The target is a DUF3892 domain-containing protein from the bacterial family Comamonadaceae. The site is a patch of strands and neighbouring loops that includes the protein's N-terminus, and the binder is a 117-residue nanobody.

Target sequence: MAQHAITAVHFKDGKMDLVAIHPVVEKEFGSTEFALGTAQRISVGECAKLVAAGEEVCLARRTESHGWEIVCDVRLLPGGTELTGVDIADRPNDALQHLPAWD

Starting nanobody: QLQLVESGGGLVQAGGSMRLSCAASGSFSAIYAGWHRQAPGKQRELVAAINSGGTRYDDSVKGRFTISRDNTKNTVYLQMNSLKVEDTAVYYCARVRLRRGRLETYWGQGTQVTVSS

A model of the two together, with the target as the first chain:
Amino acid sequence: MAQHAITAVHFKDGKMDLVAIHPVVEKEFGSTEFALGTAQRISVGECAKLVAAGEEVCLARRTESHGWEIVCDVRLLPGGTELTGVDIADRPNDALQHLPAWD
Amino acid sequence: QLQLVESGGGLVQAGGSMRLSCAASGSFSAIYAGWHRQAPGKQRELVAAINSGGTRYDDSVKGRFTISRDNTKNTVYLQMNSLKVEDTAVYYCARVRLRRGRLETYWGQGTQVTVSS
Repeated sequence: MAQHAITAVHFKDGKMDLVAIHPVVEKEFGSTEFALGTAQRISVGECAKLVAAGEEVCLARRTESHGWEIVCDVRLLPGGTELTGVDIADRPNDALQHLPAWD
Repeated sequence: QLQLVESGGGLVQAGGSMRLSCAASGSFSAIYAGWHRQAPGKQRELVAAINSGGTRYDDSVKGRFTISRDNTKNTVYLQMNSLKVEDTAVYYCARVRLRRGRLETYWGQGTQVTVSS
């Protein structure tokens, strides 16, 4: 049902293990503008299950005006367990690895 | 292709009940789903909506109508109880999704609900 946005990542031993994921919501009821709801930290594996189930996941980053902008969509790499950002032609990129990381 | 198919409309006596359904074809993610209605000579108005944070209703239907969803069938419902003649309208299913940084609304074809006294 919901669309999701990833805004940050976590690495353990050099490998991405968690993402900060938000539900995408309307800014105000009936608005054409979106906002992000409360973030949850979930495993890369749990996020991959969302994508595999057909839920939409994108990447988002903060703008200087305290809003969010969409960077790209997220897909599964061949093999079905790893996440990747994709460009408009659905080609893998490195945007996910360059999101802000937390400790 | 994303398509929304409404069903369940028809004729009902005042005080009666009716359940509308809105099925989406294929895999479909949205930020919310809702029901709107348009009575003759009037503007289309929001009736009910459901998202990850809960439900919202127009004041004229609050307590009488219930929106719900079945994620396994990719279907959204509107249960209408205690129907009034004023509820007579074409009811439209809507789904709102984020695409390319903007919210976009997808509409069904509409289903007529007629409440007779």

Numbering runs sequentially along each chain, without an antibody scheme. Initially, the binder's CDR1 lies against target Met1, Gln3, Val24 to Glu26, Gly54 and Glu56. CDR3 reaches target Val24, Thr32 to Phe34, and Ile70, among others, while CDR2 and the framework meet target Phe29.

Structures and effects on binding alike are computed rather than measured, reflecting how a model judges the interface. Each trial alters the baseline, the best design so far.

## Trial 1: R56K and L103F

This pair is predicted to loosen binding. In the baseline, binder Arg56 rests against target Phe29, while binder Leu103 contacts target Glu26, Thr32, Glu33 and Phe34. The variant cannot be placed reliably, and neither substitution can be blamed alone. Both are dropped.

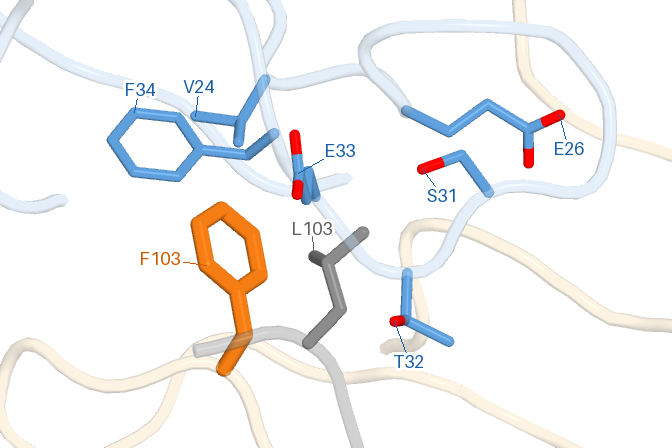
L103F near target Glu26, Thr32 and Phe34, with the old side chain gray, the new one orange and target residues blue. Each close-up shows one of several predicted models, with close polar atoms joined by dashes; the text counts only contacts that most of the models share.

## Trial 2: S29L and R56I

Together, these probably impair binding. Binder Ser29 hydrogen-bonds to the backbone of target Gly54 and Glu56. Losing its hydroxyl may matter, as may shortening binder Arg56 beside target Phe29, but no dependable pose emerges to check either idea. The starting design stays.

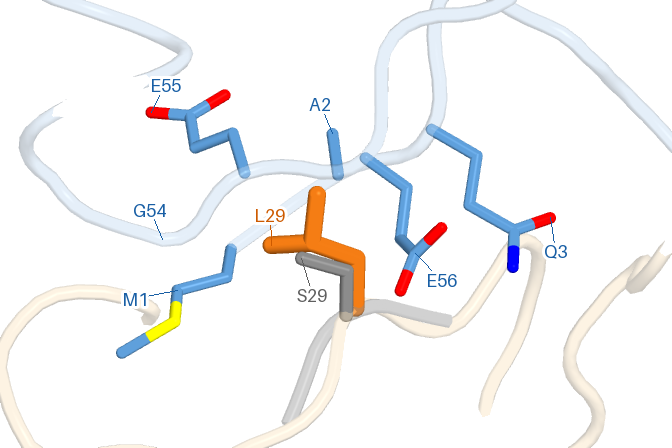
S29L beside target Gly54, Glu55 and Glu56.

## Trial 3: Y32R

After Y32R, the binder shows a large predicted gain in affinity. Binder Tyr32 simply lies against target Glu26. Arginine keeps that contact, adds a salt bridge to it and also reaches target Phe29. A long, positive side chain plausibly suits this combination of an acid and an aromatic ring. Y32R joins the baseline.

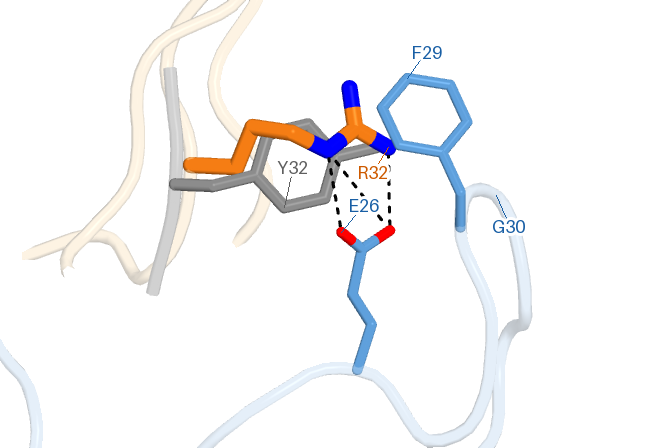
Y32R with target Glu26, Phe29 and Gly30.

## Trial 4: R56Y and L103F

The takeaway here is that modelled binding deteriorates sharply, so neither substitution is kept. Rigid rings may fit poorly where binder Arg56 meets target Phe29, or where binder Leu103 meets target Thr32 to Phe34. Without a trustworthy structure, the cause remains open.

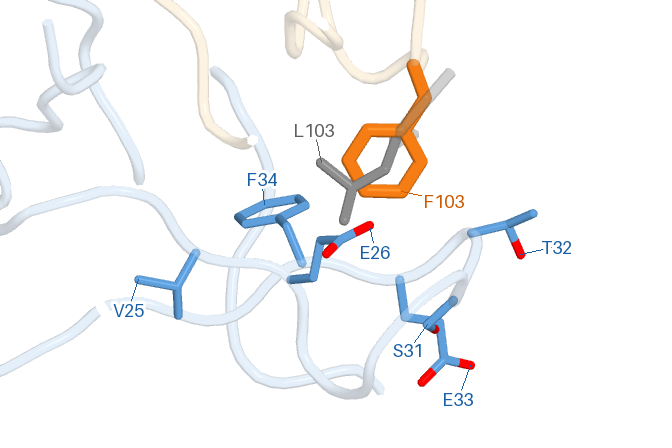
L103F among target Glu26, Thr32, Glu33 and Phe34.

## Trial 5: R32F

The predicted outcome is a large loss of affinity. The variant's placement is uncertain, but phenylalanine cannot form binder Arg32's salt bridge with target Glu26. Both tyrosine and phenylalanine trail arginine, suggesting that charge matters here. Arg32 stays.

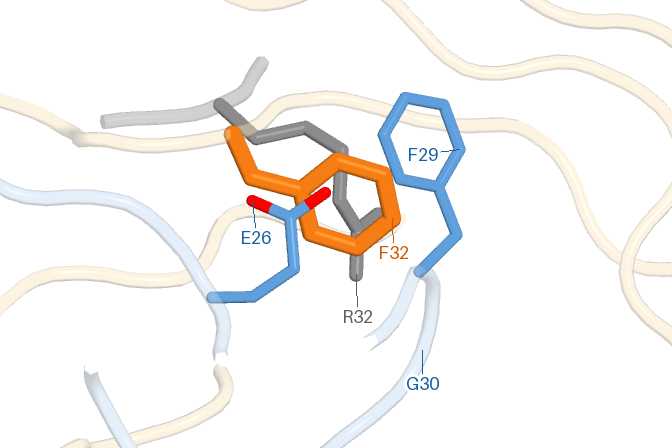
R32F next to target Glu26 and Phe29.

## Trial 6: S29F

The S29F variant is expected to engage the target less strongly than the baseline. Binder Ser29 hydrogen-bonds to the backbone of target Ala2, Gly54 and Glu56. Phenylalanine touches target Met1 and Glu56 but makes none of those bonds. The extra bulk apparently fails to compensate, and serine is retained.

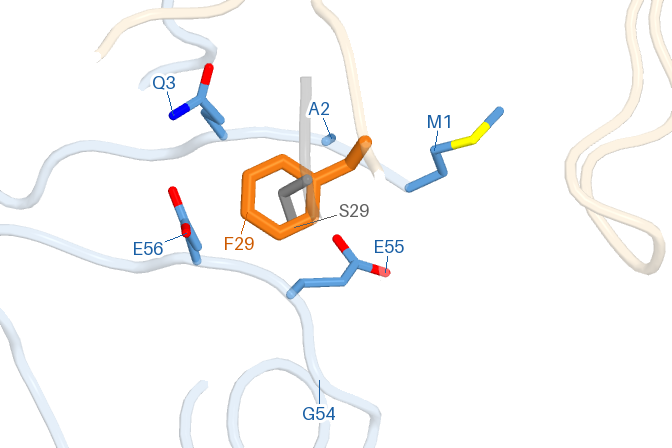
S29F with target Met1, Ala2, Gly54 and Glu56.

## Trial 7: R102I

With R102I, the binder is predicted to hold the target about as tightly as before. Both side chains only graze target Thr32, which may explain the tolerance. Binder Ser29 gains a contact with target Gln3, without evident benefit. The baseline is unchanged.

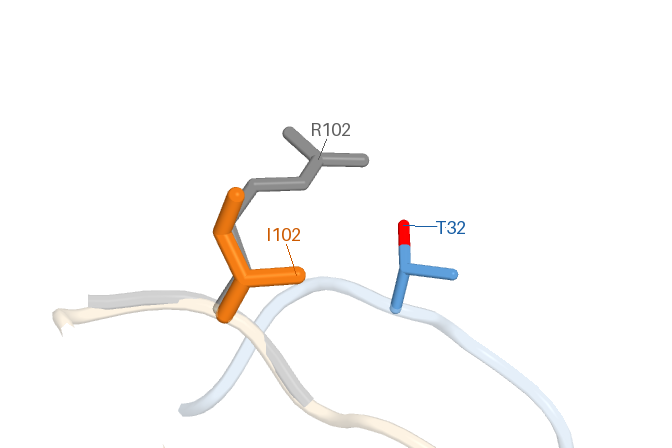
R102I beside target Thr32.

## Trial 8: I31M

I31M is predicted to impair binding severely and is discarded. Binder Ile31 nestles against target Gln3, Val24, Val25 and Glu26. Longer, more flexible methionine may fit these strands less well than a compact, branched residue, though its contacts cannot be modelled with confidence.

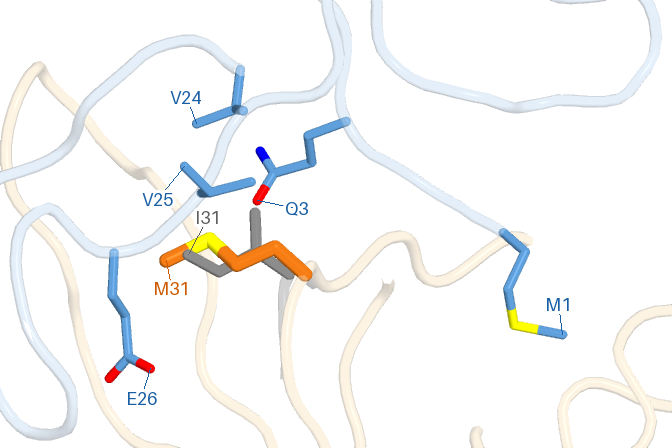
I31M against target Gln3, Val24, Val25 and Glu26.

## Trial 9: L103P

After L103P, computed affinity falls far below the baseline. Binder Leu103 combines side-chain packing with a hydrogen bond between its backbone and that of target Thr32. Proline restricts the backbone and lacks an amide hydrogen, so it could disturb both. No reliable pose confirms this, and leucine stays.

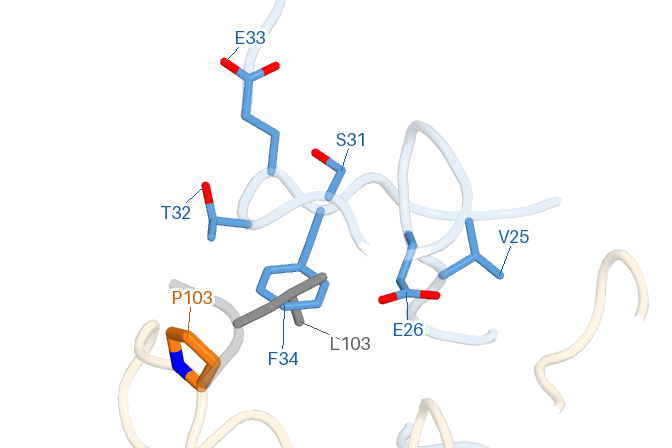
L103P near target Thr32, Glu33 and Phe34.

## Trial 10: L98H

For L98H, the prediction is much weaker binding. Binder Leu98 sits against the hydrophobic target residues Val24, Phe34 and Ile70, and its backbone hydrogen-bonds to target Gln3. A polar ring probably suits that patch poorly, although the variant's position is unresolved. Leu98 remains.

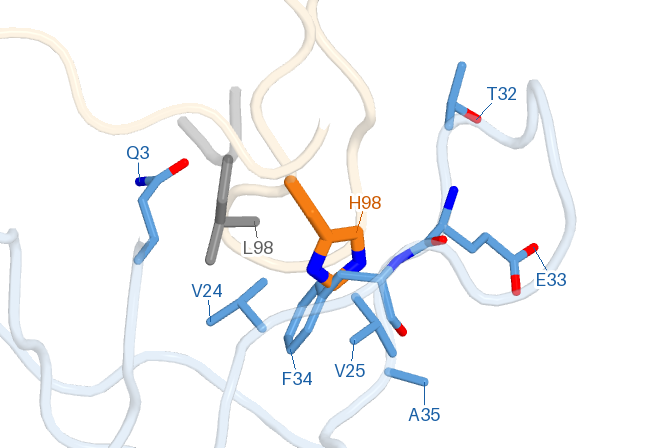
L98H laid onto the earlier design's pose, near target Gln3, Val24 and Phe34.

## Trial 11: R102S

The predicted outcome is essentially unchanged affinity. Serine, like arginine and isoleucine, only brushes target Thr32, so neither size nor charge seems important at this binder position. The baseline keeps Arg102.

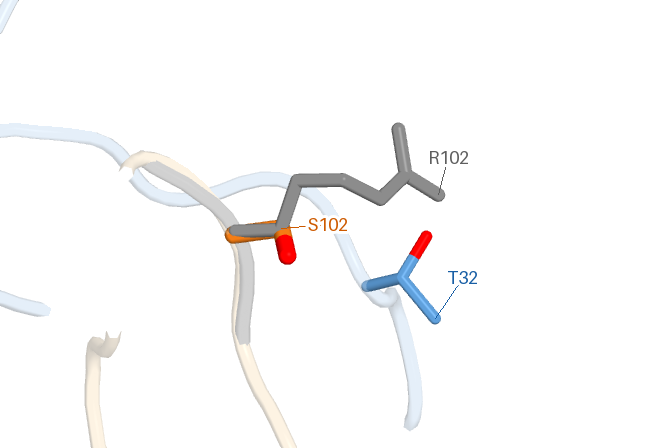
R102S beside target Thr32.

## Trial 12: R32Y and R56Y

This variant is expected to engage the target far less strongly, and is set aside. It has no convincing pose, but reverting binder Arg32 removes the charge that pairs with target Glu26. Given trial 3, that could suffice; the effect of replacing binder Arg56 beside target Phe29 cannot be separated out.

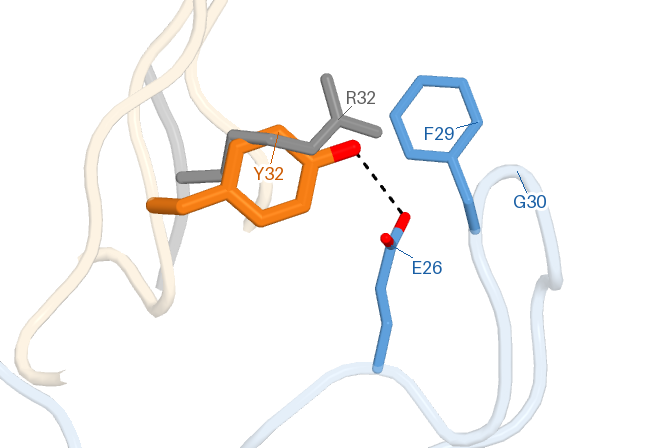
R32Y with target Glu26, Phe29 and Gly30.

## Trial 13: I31V and G53E

This pair is predicted to tighten binding. The smaller binder Val31 keeps isoleucine's contacts with target Gln3, Val24 and Val25 but gives up Glu26. Binder Glu53 skims target Val25, where glycine has no consistent contact.

Elsewhere, binder Ser29 now meets target Met1, and binder Ser52 meets target Pro23. The surfaces may settle together more closely, though neither substitution can claim the credit alone. Both enter the baseline.

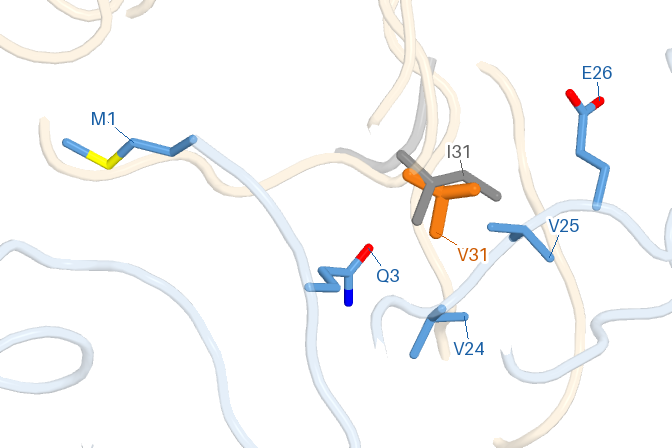
I31V against target Gln3, Val24, Val25 and Glu26.

## Trial 14: S27R and V31P

These probably impair binding greatly, according to the model. Binder Arg27 makes fuller contact with target Gly54 than serine does, but binder Pro31 loses target Val25. The backbone hydrogen bond between binder Ala30 and target Met1 also disappears, as does binder Ser52's contact with target Pro23. Proline may distort CDR1, though it is not tested alone. Neither is kept.

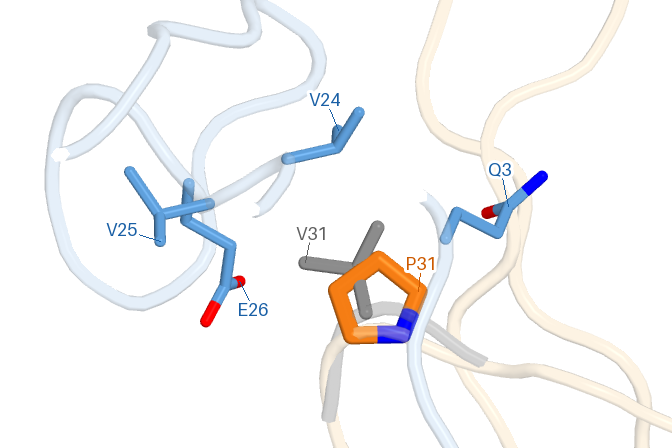
V31P near target Gln3, Val24 and Val25.

## Trial 15: F28I and V31L

After these substitutions, predicted affinity drops steeply. Binder Leu31 trades target Gln3 for Glu26, and binder residue 28 moves its glancing contact from target Met1 to Ala2.

The pose shifts too. Binder Ser27 gains hydrogen bonds with target Met1, Ala2 and Glu55, while binder Ser29 loses its contact with target Met1 and its bonds to Ala2 and Gly54. The new bonds apparently do not repay the losses, and the baseline stands.

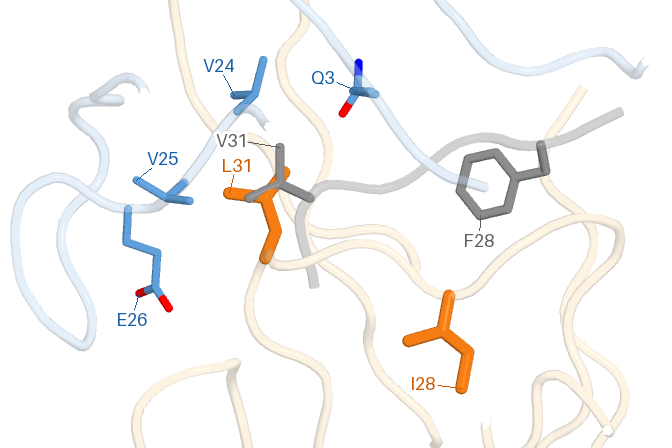
V31L, made with F28I, near target Gln3, Val24, Val25 and Glu26.

## Trial 16: V31I and R56Y

The takeaway is a large deterioration in modelled binding. Binder Ile31 regains target Glu26, but binder Arg32 loses its packing against that residue, and binder Ser52 leaves target Pro23. Binder Tyr56 also fails to maintain arginine's contact with target Phe29. Either substitution could be responsible, and both are dropped.

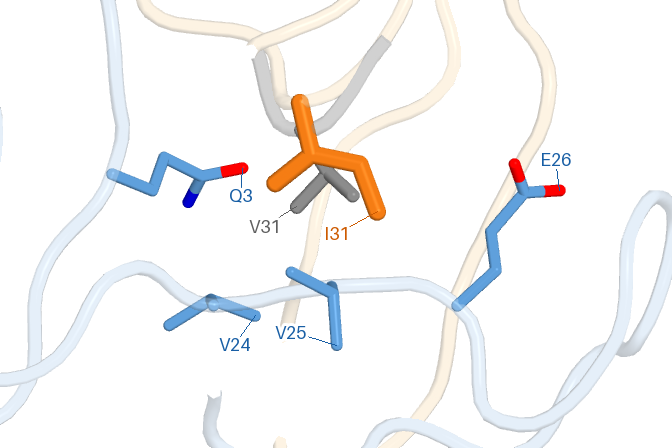
V31I beside target Gln3, Val24, Val25 and Glu26.

## Trial 17: A30L and L98I

The predicted outcome is a large loss of affinity, so neither carries forward. Added bulk could disturb binder Ala30's backbone hydrogen bond with target Met1. Alternatively, isoleucine's branching could spoil binder Leu98's fit against target Val24, Phe34 and Ile70. The structure is too uncertain to decide.

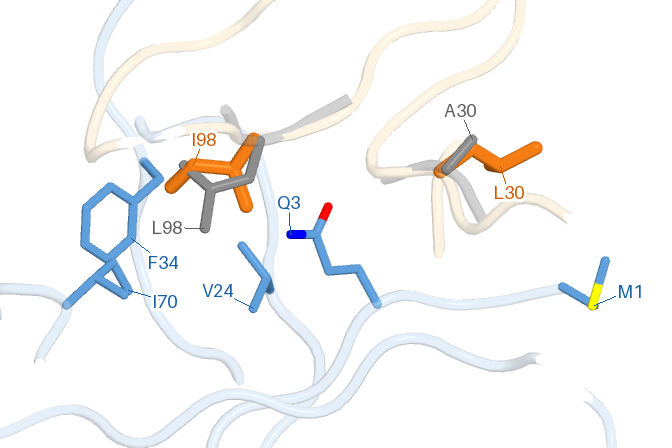
L98I and A30L with target Met1, Gln3, Val24, Phe34 and Ile70.

## The resulting design

The best design comes from trial 13 and carries I31V, Y32R and G53E. It is predicted to bind far better than the starting nanobody, with moderate confidence in the modelled interface.

Final sequence: QLQLVESGGGLVQAGGSMRLSCAASGSFSAVRAGWHRQAPGKQRELVAAINSEGTRYDDSVKGRFTISRDNTKNTVYLQMNSLKVEDTAVYYCARVRLRRGRLETYWGQGTQVTVSS

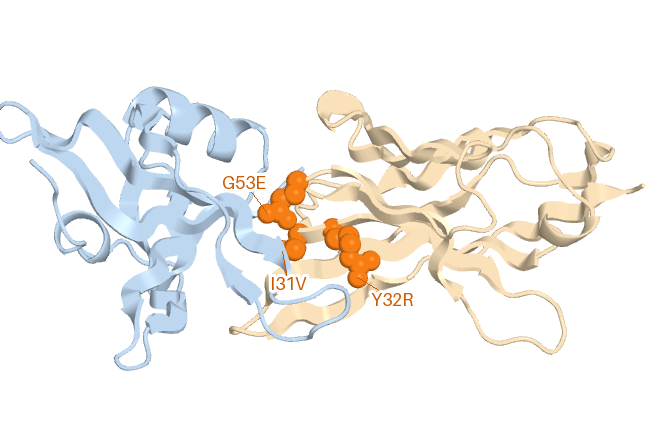
The whole final complex, with the target pale blue, the binder pale orange and the side chains changed from the start as orange spheres.

## What this target wants

The predictions most clearly favor arginine at binder position 32, pairing with target Glu26 and lying against Phe29. Nearby, they favor a small, polar binder Ser29 for hydrogen bonds to the target backbone. Compact binder Val31 does best against target Gln3, Val24 and Val25, although its benefit is never separated from that of G53E.

In CDR3, the predictions favor keeping Leu98 on the target's hydrophobic patch and Leu103 along target Thr32 to Phe34. Binder Arg56 also seems worth keeping beside target Phe29, though it only ever changes alongside another residue. Binder Arg97's salt bridge with target Glu56 goes untested. Binder position 102 tolerates isoleucine and serine, even though its arginine hydrogen-bonds to target Thr32 in the final model.

On the binder, the predictions argue against aromatic rings at 32, bulky hydrophobic residues at 29, methionine at 31, histidine at 98 and proline at 103. Leucine and proline at 31 also look unfavorable, on evidence from paired substitutions only.